# Changing a minibinder against a beta-hydroxyacyl-ACP dehydratase

The target, beta-hydroxyacyl-ACP dehydratase from *Dysosmobacter* sp.: MLLIDEVNELIPGQRITATFWVDPAREIFKGHCPGAPVLPGVYTMEATAQATDLVLMTKPAYADKVPLFLGINNVKFRKKILPGDTLEIHAELLSERAKKAIATCKCAVYTAGDLAAETGVTIAMR

The starting binder, 92 residues long: GSEEEREEIAEKIRDKAVEVLREKFPDNAEIIDSLIPIMSVSITDDGNLTIEVDEEELEEYLKNNPSERERIGRLIRLMYAQMILQFQELQQ

Modelled complex:
Amino acid sequence: MLLIDEVNELIPGQRITATFWVDPAREIFKGHCPGAPVLPGVYTMEATAQATDLVLMTKPAYADKVPLFLGINNVKFRKKILPGDTLEIHAELLSERAKKAIATCKCAVYTAGDLAAETGVTIAMR
Amino acid sequence: GSEEEREEIAEKIRDKAVEVLREKFPDNAEIIDSLIPIMSVSITDDGNLTIEVDEEELEEYLKNNPSERERIGRLIRLMYAQMILQFQELQQ
């Protein structure tokens, strides 16, 4: 499932800012759950993974390679995400072992200016 | 929690994720079984999830299965997603 509606900034191999609107009509919200429905954090993490893929796959050296996750580190959920929210998704390259085609990104997701989730992602391009 | 408690939680996350994925994707069970030993799940001192794949073991697996890079990449992503789901369920 694609979890990016728009790429607002992309500097290949450096950083990305993207957005995703949490449409209240999505199937994940149609069941009657207790209380107010929230977006499961797994979707938030998948959005950071897709953003990281774009930072790396747009590098010419990695164009024909497959992103393989080597790590997701310090996954933290700070704020519940609700139907109707817009996610602002950030991924930024922190380090790269170019000889081994391994990169680590810092990822964060904001809603309405508040930090909602963050993680580190390490990817091997193969 | 104590280091022992965090290790038990991490093992529960891993075991439940594997159980779900093997049931949902039986055609991929052998690959999932091959990837599990090279993955680690841990909970940090601050209570945050970390999942890692051993770089050298993954490289060896890819050398022996060169046509399967994209399939392996997708399965690792599914495994991460399922482990994150299990982590969130334990927090709630």
């Amino acid at each position: 499932m694609l979890l990016i509606d728009e790429v607002n900034e992309l500097i290949p191999g450096q950083r990305i800012t993207a957005t995703f609107w949490v449409d209240p009509a999505r199937e994940i919200f149609k069941g009657h759950c207790p209380g107010a429905p929230v977006l499961p954090g797994v979707y938030t993490m998948e959005a950071t993974a897709q953003a990281t893929d774009l930072v790396l796959m747009t590098k010419p050296a990695y164009a024909d390679k497959v992103p393989l996750f080597l790590g997701i580190n310090n996954v933290k959920f700070r704020k519940k995400i609700l139907p109707g929210d817009t996610l602002e998704i950030h991924a930024e390259l922190l380090s790269e072992r170019a000889k081994k085609a391994i990169a680590t990104c810092k990822c964060a997701v904001y809603t309405a200016g508040d930090l909602a989730a963050e993680t580190g992602v390490t990817i091997a391009m193969r | 929690g104590s280091e022992e408690e965090r290790e038990e939680i991490a093992e529960k996350i891993r075991d439940k994720a594997v159980e779900v994925l093997r049931e949902k994707f039986p055609d991929n069970a052998e690959i999932i079984d091959s990837l599990i030993p090279i993955m680690s799940v841990s909970i940090t001192d601050d209570g945050n999830l970390t999942i890692e794949v051993d770089e050298e073991e993954l490289e060896e697996y890819l050398k022996n299965n060169p046509s399967e890079r994209e399939r392996i990449g997708r399965l690792i992503r599914l495994m991460y997603a399922q482990m994150i789901l299990q982590f969130q369920e334990l927090q709630q």

The site combines an exposed strand with a neighboring helix. The binder's second strand pairs with the target's backbone between L70 and V75. Its fourth helix covers the target's hydrophobic V42, M45, F69, I72 and F77 and reaches the acidic E46 and D53. Its third helix meets target L68 and the basic R97, K100 and R126.

All structures and binding outcomes here are computed predictions, not measurements. Each mutant is compared with the parent, the best design so far, and its changes carry forward only if it becomes the new parent.

## N to D at position 48, L to I at 58, Q to R at 88

When these changes are applied, binding is predicted to weaken. Binder D48 gains a salt bridge to target K76, and I58 still touches target L68. However, binder R88 loses glutamine's hydrogen bonds to the backbone of target G41 and V42, which may outweigh the new charge pair.

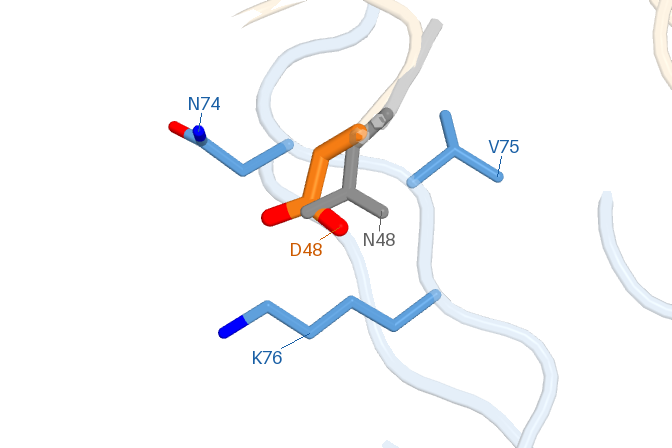
N to D at position 48, with the old side chain gray, the new one orange, and target N74, V75 and K76 blue. The close-ups each come from a single predicted structure, whose polar contacts are dashed; a bond that most other predictions lack is treated as absent in the text.

## R to E at position 77, A to V at 81

The predicted verdict is much worse binding. Binder R77 forms salt bridges with target E46 and D53; glutamate loses both and puts a negative charge beside E46. Repulsion is a likely cause, though the effect of binder V81, now against target V42, cannot be separated out.

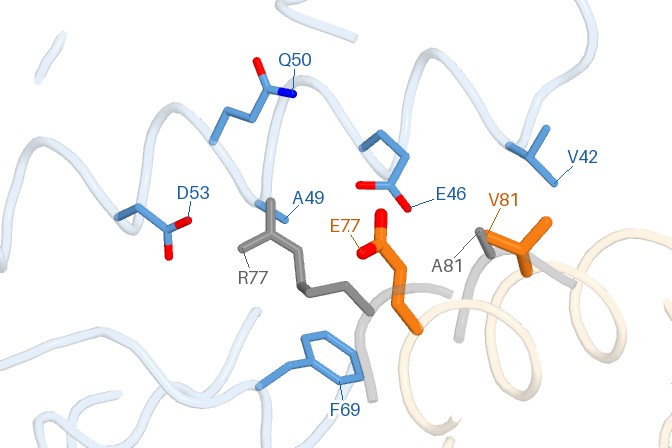
R to E at position 77 and A to V at 81, with target V42, E46 and D53.

## V to L at position 53, Y to F at 80

With these changes, modeled affinity is preserved. Binder L53 keeps the backbone pairing with target L70. Lacking a hydroxyl, binder F80 loses the hydrogen bonds to the backbone of target F69, L70 and G71, but its ring stays packed. Those bonds appear dispensable here.

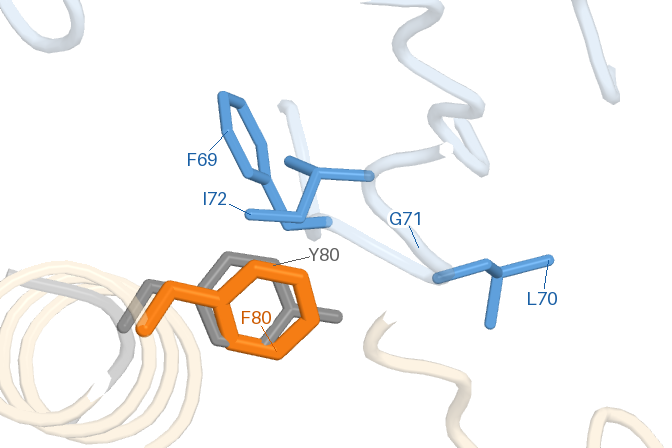
Y to F at position 80, with target F69 through I72.

## N to S at position 48, T to N at 50, Y to K at 80

Binding is expected to persist about unchanged. Binder S48 keeps asparagine's contacts, while N50 leaves target N73 but still bonds to N74. Binder K80 trades tyrosine's hydrogen bonds for a salt bridge with target E46, which may compensate.

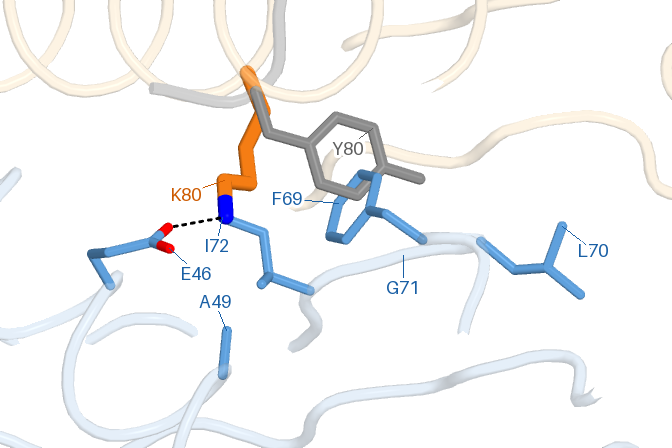
Y to K at position 80, with target E46, F69 and I72.

## N to G at position 48, V to L at 53

The computed verdict is improved binding, and this mutant becomes the parent. Binder G48 gives up side-chain packing and hydrogen-bonds to target N74 through its backbone. Binder T44 now also bonds to that asparagine, and binder D46 touches target K76. Glycine may let these neighbors approach, although binder L53, with unchanged contacts, could contribute too.

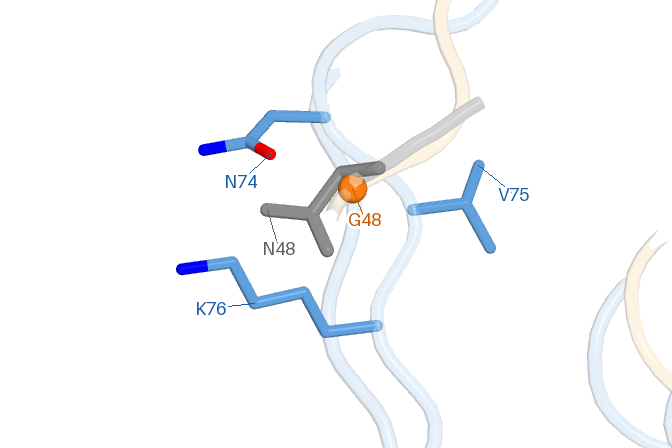
N to G at position 48, with target N74, V75 and K76.

## G to N at position 48, T to N at 50, I to V at 51

Here predicted affinity holds. Binder N48 lies against target N74, V75 and K76, perhaps offsetting the contacts that binder T44 and D46 lose. Binder N50 lets go of target N73, while V51 keeps both backbone pairing and packing with target I72.

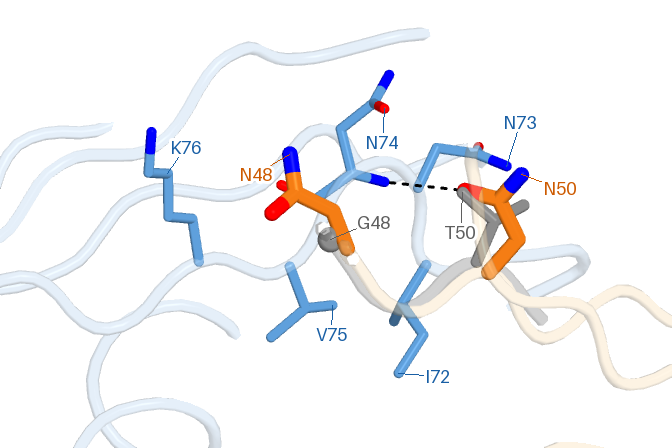
G to N at position 48 and T to N at 50, with target N73 through K76.

## L to F at position 49, L to M at 53

With this pair applied, binding is expected to weaken. Both residues keep their backbone bonds to the target strand. Elsewhere, binder Y80 loses its bond to target F69 and binder I84 gains contact with target V75. These small shifts do not clearly explain the decline.

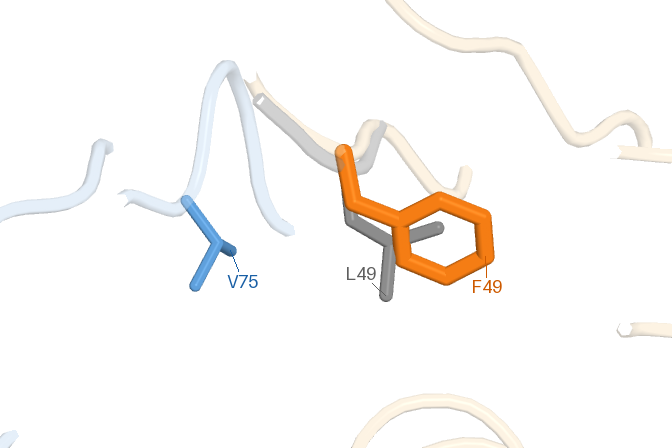
L to F at position 49, with target V75.

## I to H at position 51, F to M at 87

The modeled verdict is worse binding. Binder H51 still meets target I72, and M87 still meets target F77. Polar histidine may suit its hydrophobic neighbor poorly, or methionine may replace aromatic packing imperfectly; this mutant cannot distinguish the two.

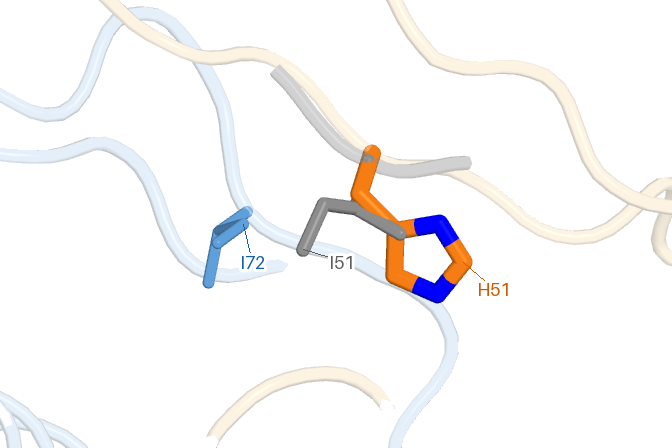
I to H at position 51, with target I72.

## R to L at position 77, A to Y at 81

Where these changes are made, predicted affinity is preserved. Binder L77 loses the salt bridges to target E46 and D53, but binder Y81 adds packing and a hydrogen bond with E46. Losing the positive charge thus seems tolerable when no negative charge replaces it and another residue engages the acidic patch.

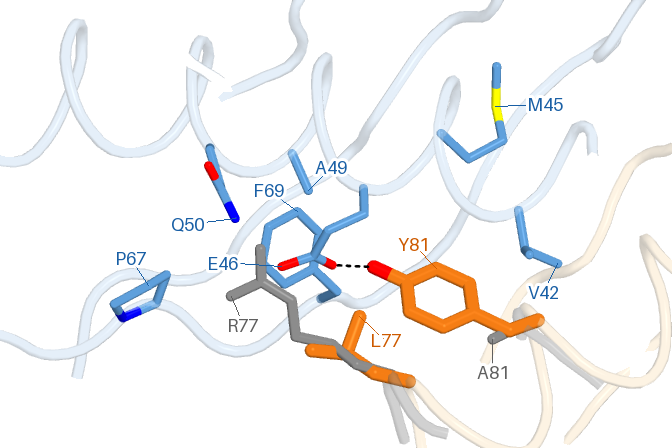
R to L at position 77 and A to Y at 81, with target V42, E46 and F69.

## I to V at position 51, M to L at 79, I to A at 84

Binding is predicted to strengthen, and this mutant becomes the parent. Binder V51 keeps its hold on target I72, and L79 has no lasting target contact. Binder A84 retains target M45 and F77 but no longer reaches V42 or I72.

Meanwhile, binder R77, Y80 and L85 gain packing against target A49, L70 and P40, respectively. Smaller side chains may let the helix settle more favorably, but no single change can take the credit.

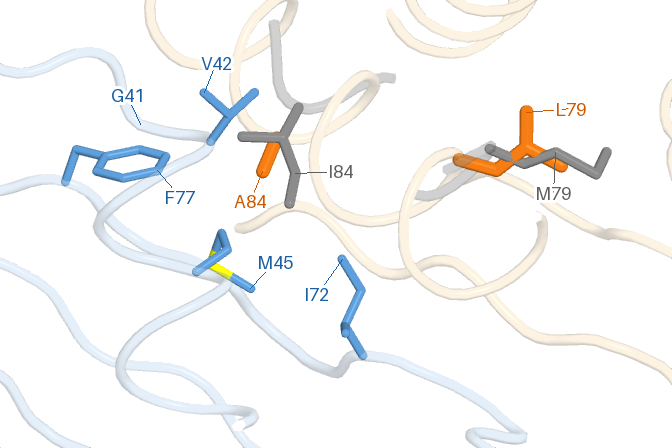
I to A at position 84 and M to L at 79, with target V42, M45, I72 and F77.

## L to S at position 85, E to Q at 89

The predicted verdict is steady binding. Binder S85 exchanges packing against target P40 for a hydrogen bond to the backbone of target G41, apparently an even trade. Binder position 89 makes no persistent contact before or after.

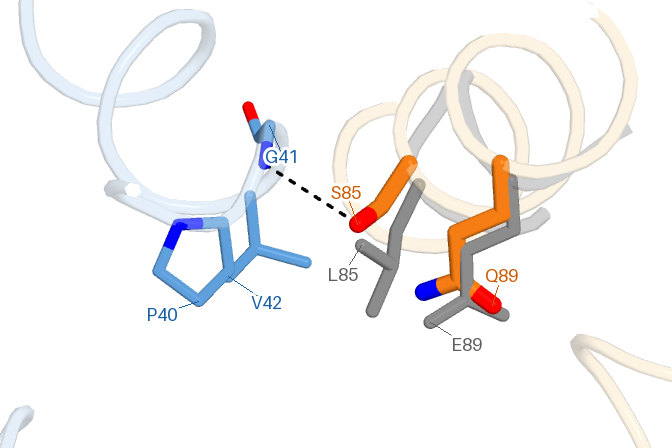
L to S at position 85 and E to Q at 89, with target P40, G41 and V42.

## I to F at position 38, I to V at 43, L to S at 85

Computed affinity stays about level. Binder positions 38 and 43 do not engage the target, and S85 again bonds to target G41. Binder E55 loses its contacts with target R97 and I102 without an evident net cost.

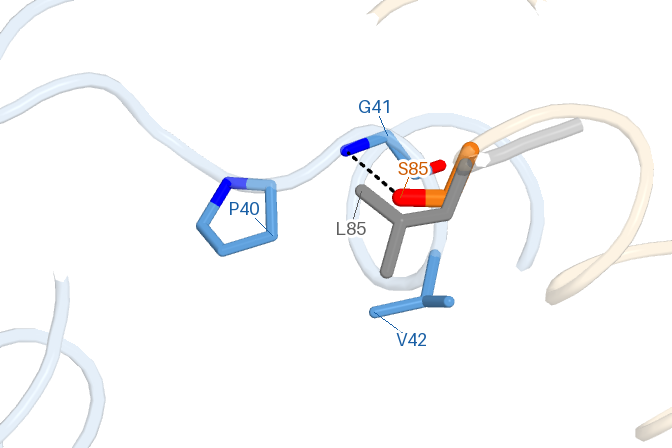
L to S at position 85, with target P40, G41 and V42.

## G to L at position 47, Y to Q at 80, L to S at 85

When these changes are applied, binding is expected to remain similar. Binder position 47 only grazes the target either way. Binder Q80 packs less than tyrosine but keeps the bond to target F69, while S85 bonds to the backbone of target G41 and V42.

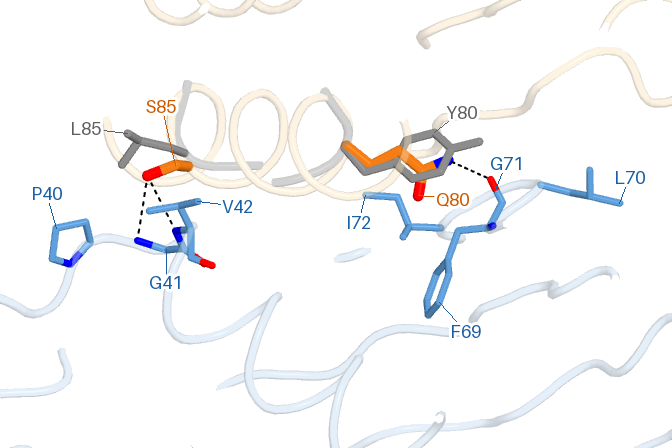
Y to Q at position 80 and L to S at 85, with target G41, V42, F69 and I72.

## D to E at position 46, L to I at 85, Q to K at 88

The computed verdict is weaker binding. Binder E46 keeps aspartate's links to target N74 and K76, while binder I85 loses target P40. Binder K88, like arginine earlier, touches target F77 but loses the bond to G41, suggesting that glutamine's amide matters.

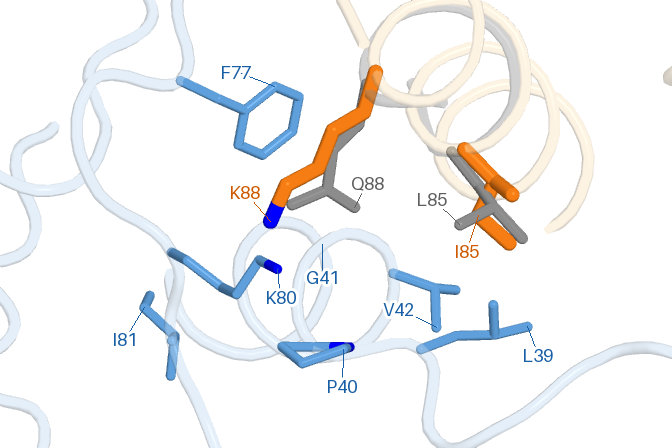
Q to K at position 88 and L to I at 85, with target P40, G41 and F77.

## D to E at position 46, T to N at 50, L to S at 85

With these changes, modeled affinity is maintained. Binder E46 and N50 preserve the hydrogen bonds to target N74, and S85 again bonds to target G41. Glutamate at binder position 46 therefore looks an unlikely cause of the previous decline.

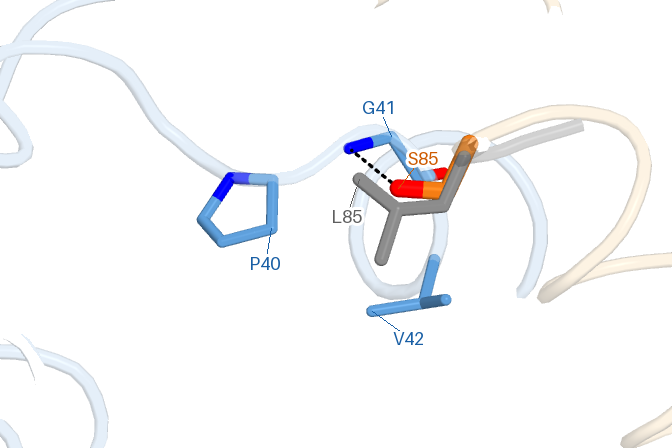
L to S at position 85, beside target P40, G41 and V42.

## D to E at position 46, A to N at 84, Q to M at 88

Binding is predicted to weaken. Binder E46 keeps its partners, but N84 places a polar amide against the target's hydrophobic M45 and F77. Binder M88 touches target G41 without hydrogen-bonding to it. Either mismatch could be responsible.

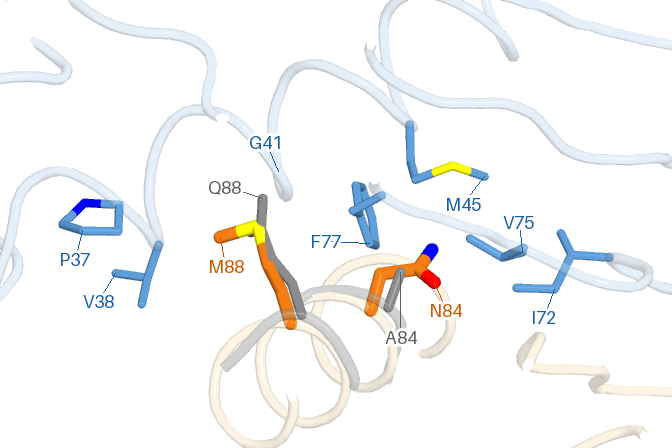
Q to M at position 88 and A to N at 84, with target G41, M45 and F77.

## E to G at position 30, G to N at 48, T to N at 50

The modeled verdict is poorer binding. Binder N48 regains packing, but binder T44 and D46 lose their polar links to the target's N74 and K76 patch. A similar trade is tolerated earlier, as is binder N50, so the cause is uncertain. Binder G30 has no stable target contact but might destabilize its own helix.

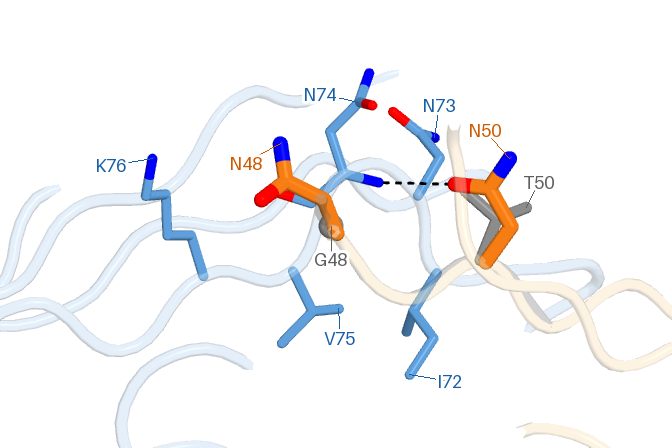
T to N at position 50 and G to N at 48, with target N73, N74 and K76.

## T to N at position 50, Y to Q at 80

Where this pair is introduced, predicted affinity holds. Binder N50 loses packing with target N73, which gains a hydrogen bond from binder E52. Binder Q80 keeps only its bond to target F69 and packing against I72, again suggesting that a ring is optional.

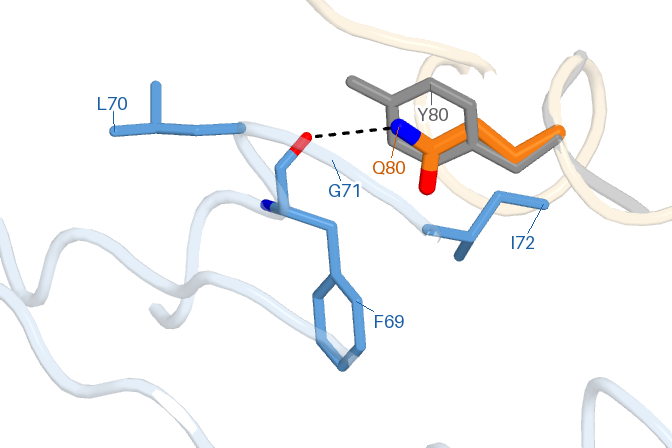
Y to Q at position 80, with target F69 through I72.

## The resulting design

The best design overall is predicted to bind far better than the start. It carries N to G at position 48, I to V at 51, V to L at 53, M to L at 79 and I to A at 84.

Its sequence: GSEEEREEIAEKIRDKAVEVLREKFPDNAEIIDSLIPIMSVSITDDGGLTVELDEEELEEYLKNNPSERERIGRLIRLLYAQMALQFQELQQ

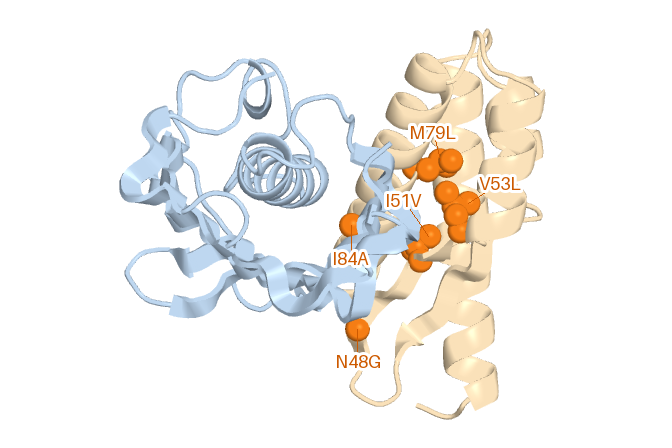
The final complex, with the target pale blue, the binder pale orange and side chains that differ from the start as orange spheres.

## What this target wants

The predictions favor a binder strand whose positions 49, 51 and 53 pair with the target backbone and carry aliphatic side chains: leucine, valine and leucine in the best design. Glycine at 48 appears to help binder T44 and an acidic residue at 46 reach target N74 and K76. Binder E55 and E59 complement the target's basic patch, though neither is varied here.

On the binder's fourth helix, the predictions favor a small nonpolar residue at 84, facing target M45 and F77, and glutamine at 88, bonding to target G41. Arginine at 77 suits the acidic patch, with leucine at 77 plus tyrosine at 81 as an alternative. The binder also tolerates asparagine at 50, serine at 85, and phenylalanine, lysine or glutamine at 80.

The predictions argue most strongly against a negative charge at binder position 77. They also disfavor replacing binder Q88, placing polar residues at 51 or 84, and combining F49 with M53. Because every mutant combines changes, each single-position preference remains an inference.